# Fitting a nanobody to an excisionase

How can one binder satisfy a surface where greasy side chains sit among charges of both signs? This site on an excisionase from Eubacteriales offers leucines, isoleucines and a tryptophan to bury, but the charged groups beside them need either water or a polar partner.

Target sequence: MKNVDIPVWEKYTLTIEEASVYFRIGEKKLRRLADEHRNASWLITNGNRIQIKRKQFEKIIDELEEI

Starting nanobody (VHH): EVQLVESGGGVVQPGGSLRLSCAASGFTRGPIVMYWYRQAAGIERELIASILIDGSTYYVDSVKGRFTISRDNSENTMYLQMNSLRAEDTGLYYCTAWSLSGSGYDDDDGDDYWGQGTLVTVSS

The two are predicted to dock like this:
């Protein structure tokens, strides 16, 4: 079966590698965050597979405020 | 400039409690995650707890149930409530954080910013 080629900015979930490129956050930092907070609403975990819900994590990033 | 300032350390008897604070300042955008590390003499720093901006928490097993991490995002201040303290909790406690503002996305090594530490001594 052929893979459907969906641009990263249109995907619902991202692998760690894709999220690293999209959010400009290092892969080690993303994996650490995901491993520490496996029950977070912006994650889907299935064994060793980690997927980041793109729109949910965008909302997290958008809520950072200047101080 | 970005600064993390820990406070609340001191001397306490076994079974006692302490509350540590970490005030963060100078971030263009608040830190996405903040951590508490501790370092006993002659030992590498160890992560003990972390808290994400959405309120999600993580604890290592040795402190789970005894320590509670919290944060006040409006003041960019993190707290560590330490109860049922034991002698092995003695050490220098560090606050760390990283943020997207000004930090390179390519920086995968460690946390971006560190405080100077606050000393906790648990002795009878």

Every structure and binding outcome here is predicted rather than measured. Residues are numbered sequentially along each chain, not by an antibody scheme. Each trial mutates the incumbent, the best binder so far.

## 1. Ile32Gln and Asp54Val

Do Ile32Gln and Asp54Val weaken predicted binding? Yes, greatly. Ile32 in CDR1 rests against target Leu64, and Asp54 in CDR2 against target Ile60. The mutant cannot be placed reliably, and neither mutation can be blamed alone.

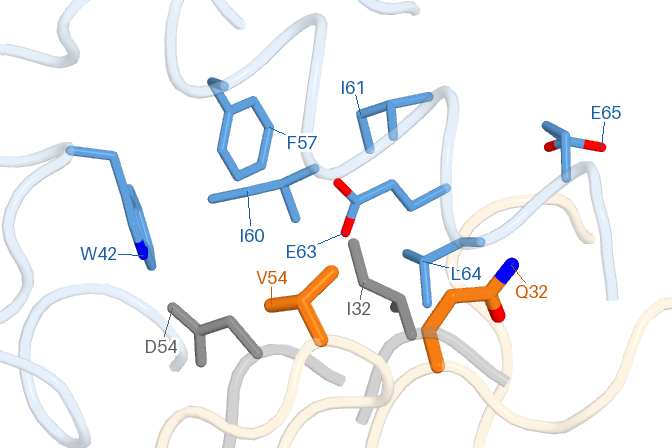
Ile32Gln and Asp54Val near target Ile60 and Leu64, with old side chains gray, new ones orange and target residues blue. The close-ups each come from a single predicted structure, whose polar contacts are dashed; the text counts only contacts that most of the models share.

## 2. Tyr35Glu

Would Tyr35Glu tighten or loosen the modelled grip? Neither, likely. This CDR1 position gives up packing against target Arg32 and puts a negative charge near target Glu36. New contacts from binder Leu47 and Ile53 may compensate. The incumbent stays.

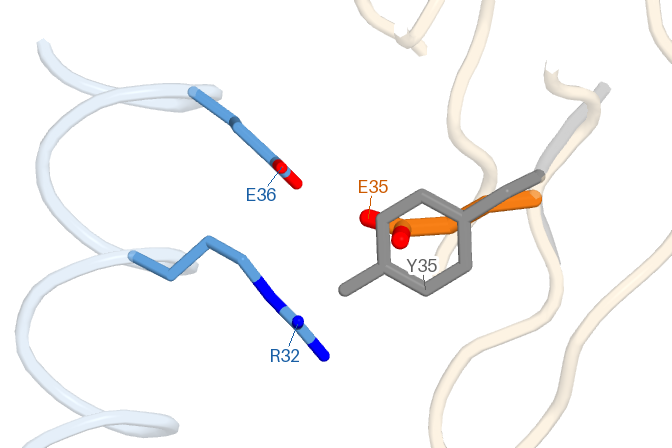
Tyr35Glu beside target Arg32 and Glu36.

## 3. Asp54Leu and Asp112Leu

Say whether Asp54Leu with Asp112Leu raises predicted binding. It doesn't; it lowers it sharply. Asp54 lies against target Ile60, while Asp112 in CDR3 only grazes target Lys29. Losing two acids may matter, but no dependable complex emerges to show how.

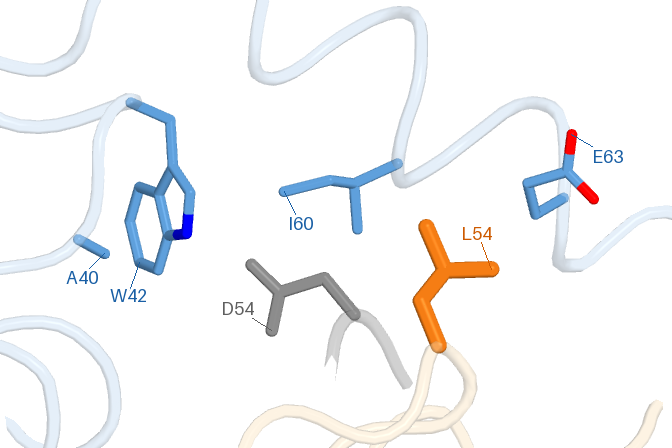
Asp54Leu near target Trp42, Ile60 and Glu63.

## 4. Asp54Met

Does Asp54Met weaken computed binding? Yes, it does. Methionine keeps the contact with target Ile60 and adds target Glu63, so packing does not explain the loss. Every hydrophobic replacement so far accompanies a decline, suggesting that this position prefers a polar group.

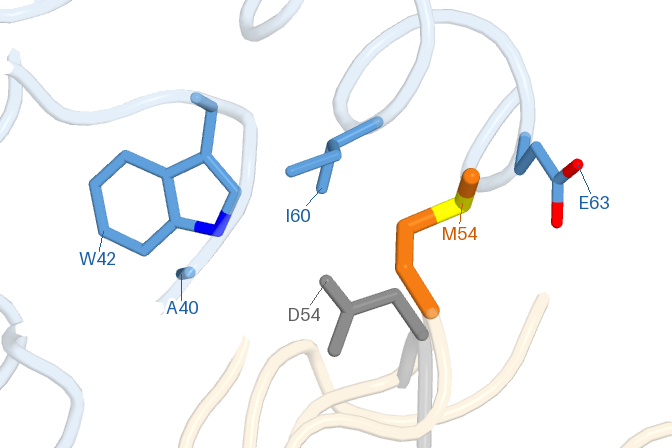
Asp54Met near target Trp42, Ile60 and Glu63.

## 5. Val33Tyr

Would Val33Tyr tighten or loosen the predicted grip? Loosen it, by a lot. Valine in CDR1 sits against target Leu33, whereas the tyrosine variant has no trustworthy placement. The ring may be too bulky for this spot.

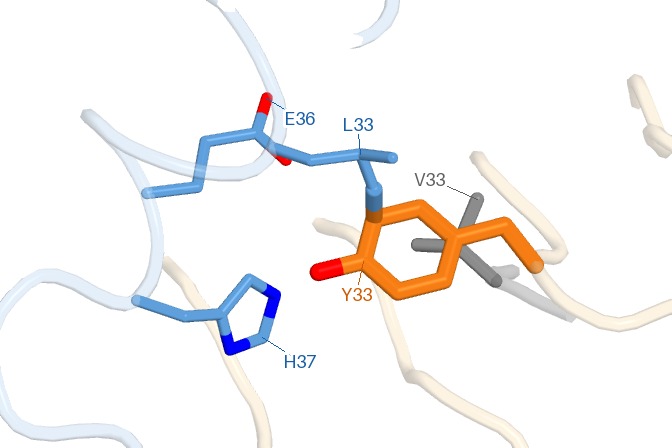
Val33Tyr beside target Leu33, Glu36 and His37.

## 6. Tyr58Lys, Trp98Asn and Tyr105Gln

Say whether Tyr58Lys, Trp98Asn and Tyr105Gln raise expected binding. They don't; they lower it. Tyr58 in CDR2 covers target Glu36. In CDR3, Trp98 meets target Ile25 and Lys29, and Tyr105 meets target Arg24 and Ile25. Removing three rings plausibly costs buried surface, though the mutant's placement is uncertain.

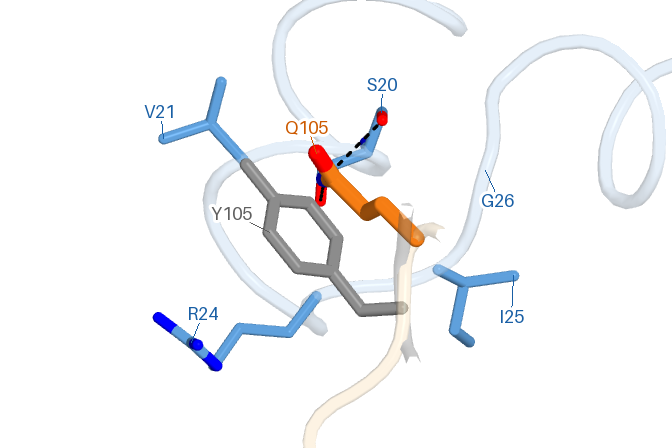
Tyr105Gln near target Arg24, Ile25 and Gly26.

## 7. Gly30Tyr, Tyr35His and Tyr58Phe

Do Gly30Tyr, Tyr35His and Tyr58Phe weaken binding? No, predicted binding looks unaffected. In CDR1, Tyr30 loses glycine's backbone hydrogen bond to target Glu65, while His35 gains hydrogen bonds to target Arg32 and Glu36. Phe58 still covers that glutamate. Gains and losses may cancel, and the starting design remains the incumbent.

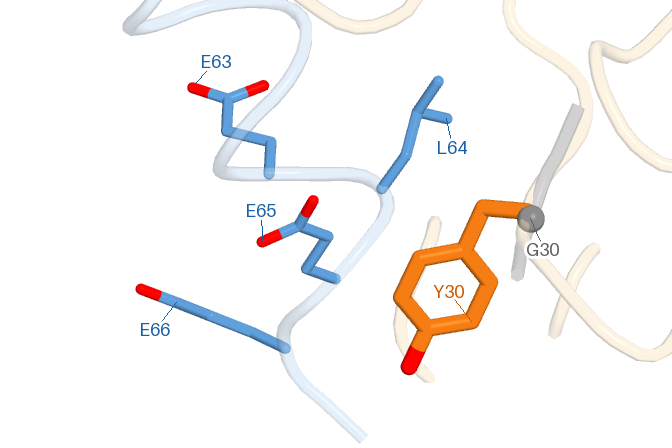
Gly30Tyr beside target Leu64, Glu65 and Glu66.

## 8. Gly30Arg

Would Gly30Arg tighten or loosen the modelled grip? Tighten it. The backbone hydrogen bond shifts from target Glu65 to Leu64, and the arginine lies along the target's tail, forming a salt bridge with its Glu66. Binder Arg29 also pairs with target Glu65. A long, positive side chain seems to suit this acidic stretch, and the mutant becomes the incumbent.

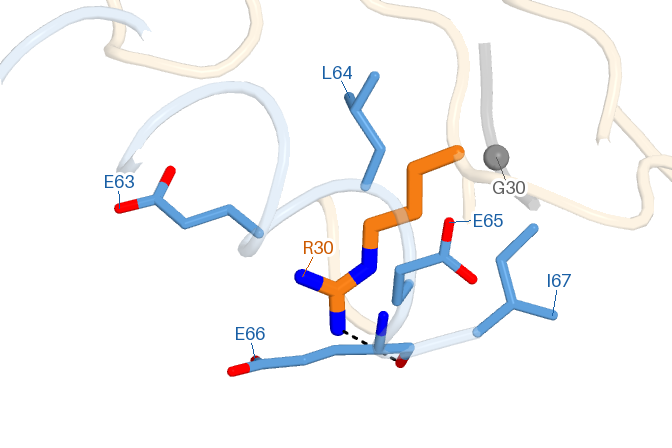
Gly30Arg beside target residues Glu63 through Ile67.

## 9. Trp98Pro and Gly104Ala

Say whether Trp98Pro with Gly104Ala raises computed binding. It doesn't; it lowers it steeply. Trp98 spans target Ile25, Lys29 and Leu33, Gly104 brushes target Arg24, and neither replacement holds a lasting contact. The lost ring is a likely cause, although either mutation could reshape CDR3.

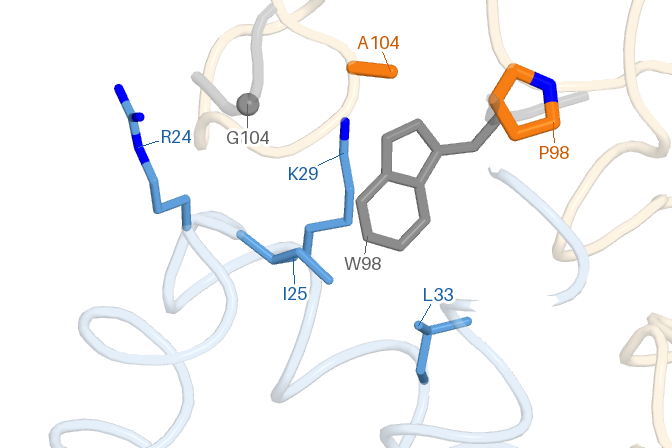
Trp98Pro and Gly104Ala near target Arg24, Ile25, Lys29 and Leu33.

## 10. Arg29Leu

Does Arg29Leu weaken predicted binding? Yes, it does. This CDR1 position trades a salt bridge with target Glu65 for simple packing against target Glu66. Binder Arg30 switches to the vacated glutamate, but one arginine apparently serves the acidic tail less well than two.

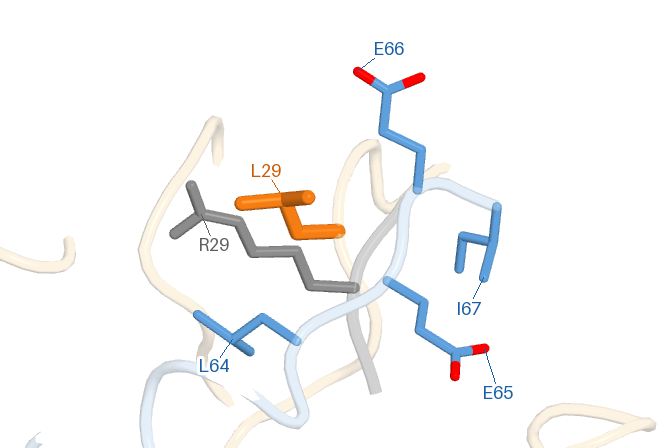
Arg29Leu beside target Glu65 and Glu66.

## 11. Tyr35Arg and Thr57Met

Would Tyr35Arg and Thr57Met tighten or loosen the expected grip? Tighten it. Arg35 still lies against target Arg32, despite their like charges, and adds a salt bridge to target Glu36. Position 57 in CDR2 only skims target His37 before and after. The bridge is a plausible cause, though not isolated, and both mutations join the incumbent.

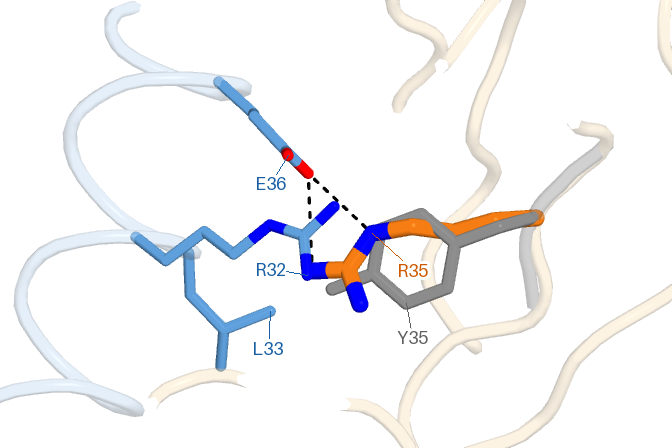
Tyr35Arg beside target Arg32, Leu33 and Glu36.

## 12. Arg30Leu and Arg35Glu

Say whether Arg30Leu with Arg35Glu raises predicted binding. It doesn't; binding falls a long way. Leu30 forfeits the salt bridge to target Glu66. Glu35 pairs with target Arg32 but faces the like charge of target Glu36, and binder Ile32 and Val33 lose hydrophobic contacts. Either mutation could contribute.

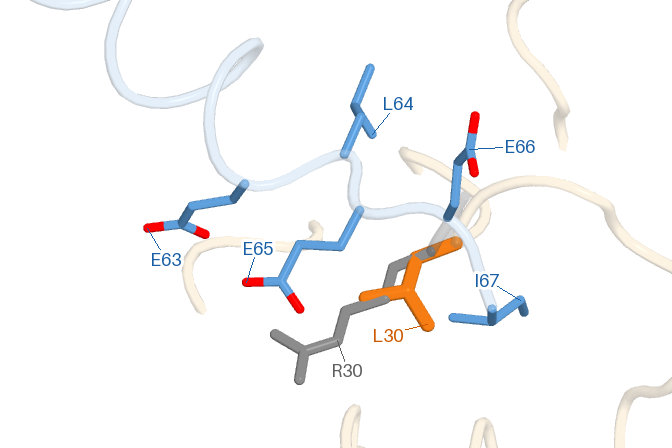
Arg30Leu near target Glu65, Glu66 and Ile67.

## 13. Val33Gln

Does Val33Gln weaken binding? No, computed binding looks unchanged. Glutamine keeps the contact with target Leu33 and hydrogen-bonds to target Arg32 and Glu36. However, binder Ile32 lets go of target Phe57 and Ile60, perhaps offsetting the gain. The incumbent keeps valine.

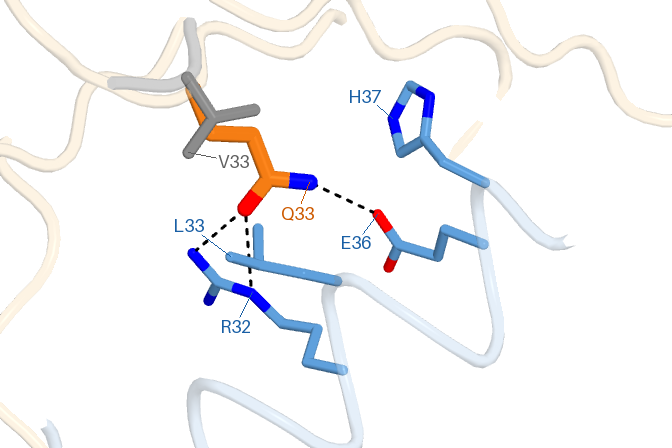
Val33Gln beside target Arg32, Leu33 and Glu36.

## 14. Ile53Leu

Would Ile53Leu tighten or loosen the modelled grip? Loosen it. Isoleucine in CDR2 touches target Glu63 and Leu64, while leucine reaches only the latter. Since the two are isomers, shape probably makes the difference.

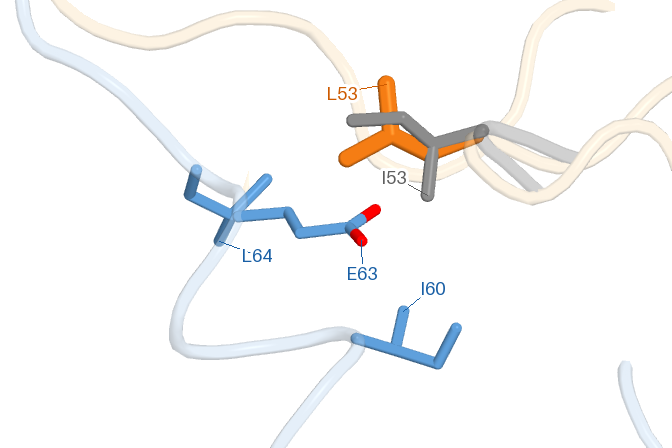
Ile53Leu near target Ile60, Glu63 and Leu64.

## 15. Leu52Asn and Met57Lys

Say whether Leu52Asn with Met57Lys raises expected binding. It doesn't; it lowers it greatly. Leu52 in CDR2 nestles among target Leu33, His37 and Trp42, and asparagine retains only the histidine. Binder position 57 remains marginal, so lost hydrophobic packing is the likelier explanation, though untested alone.

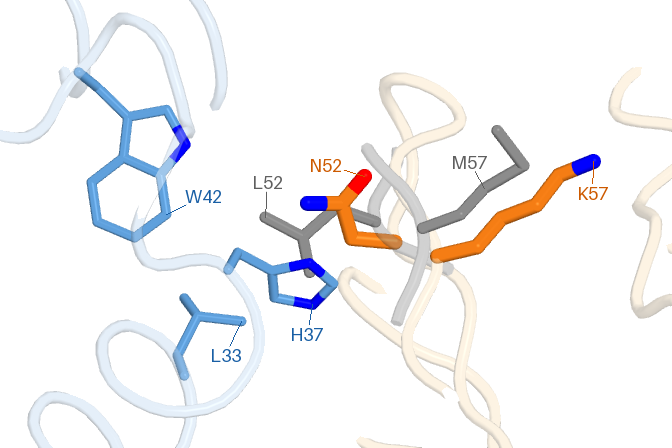
Leu52Asn and Met57Lys near target Leu33, His37 and Trp42.

## 16. Arg35Tyr and Ile53Gly

Do Arg35Tyr and Ile53Gly weaken predicted binding? Yes, severely. Tyrosine still touches target Arg32 but cannot form the salt bridge to target Glu36, and glycine has no side chain to offer target Glu63 and Leu64. Both losses probably count.

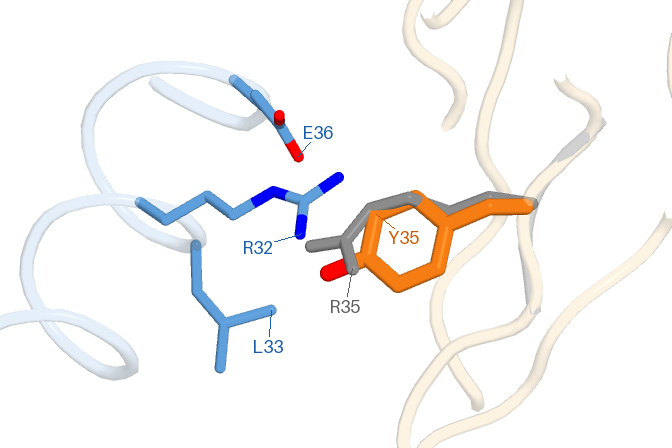
Arg35Tyr beside target Arg32, Leu33 and Glu36.

## 17. Ile32Leu, Val33Gln and Asp106Pro

Would Ile32Leu, Val33Gln and Asp106Pro tighten or loosen the computed grip? Tighten it. Leu32 stays on target Leu64 and exchanges target Phe57 and Ile60 for target Leu33. Gln33 again hydrogen-bonds to target Arg32 and Glu36. In CDR3, Pro106 gives up a salt bridge to target Lys29, while Asp112 gains one with target Arg32.

Val33Gln alone is neutral, so the gain appears to need at least one of its companions, perhaps through better packing or a stiffer loop. All three mutations are kept.

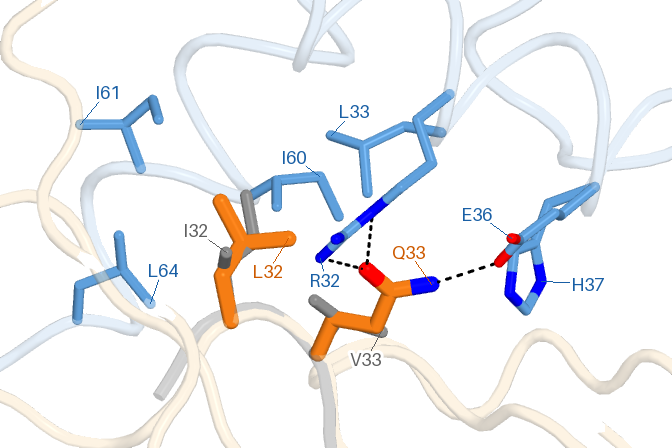
Ile32Leu and Val33Gln near target Arg32, Leu33, Glu36 and Leu64.

## What this target wants from a binder

The best design carries Gly30Arg, Ile32Leu, Val33Gln, Tyr35Arg, Thr57Met and Asp106Pro. It is predicted to bind far better than the starting nanobody, with a confidently modelled interface.

Final sequence: EVQLVESGGGVVQPGGSLRLSCAASGFTRRPLQMRWYRQAAGIERELIASILIDGSMYYVDSVKGRFTISRDNSENTMYLQMNSLRAEDTGLYYCTAWSLSGSGYPDDDGDDYWGQGTLVTVSS

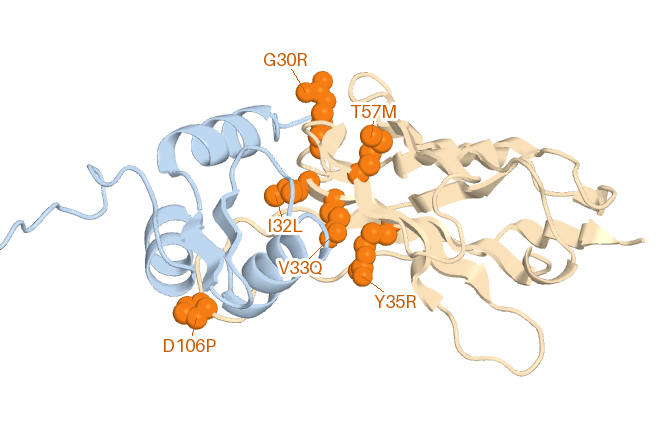
The whole final complex, with the target pale blue, the binder pale orange and side chains that differ from the start as orange spheres.

The predictions favor a closely fitted hydrophobic core. Binder Leu52 covers target His37 and Trp42, binder Leu32 and Ile53 meet target Leu64, and the broad ring of binder Trp98 spans target Ile25, Lys29 and Leu33.

Around that core, they favor arginines at binder positions 29 and 30, beside the target's acidic tail, and a small polar residue at 54, where aspartate finally hydrogen-bonds to target Trp42. Binder Arg35 and Gln33 supply charged and polar partners for target Glu36, although each improves the prediction only in trials with other mutations.

The predictions argue against a bulky ring at binder position 33, hydrophobic replacements at 29 or 54, and a reshaped side chain at 53. Less directly, they also discourage giving up Leu52 or Trp98 in the binder. An added contact is no guarantee of progress, so each should be weighed against the packing and charge pairing it displaces.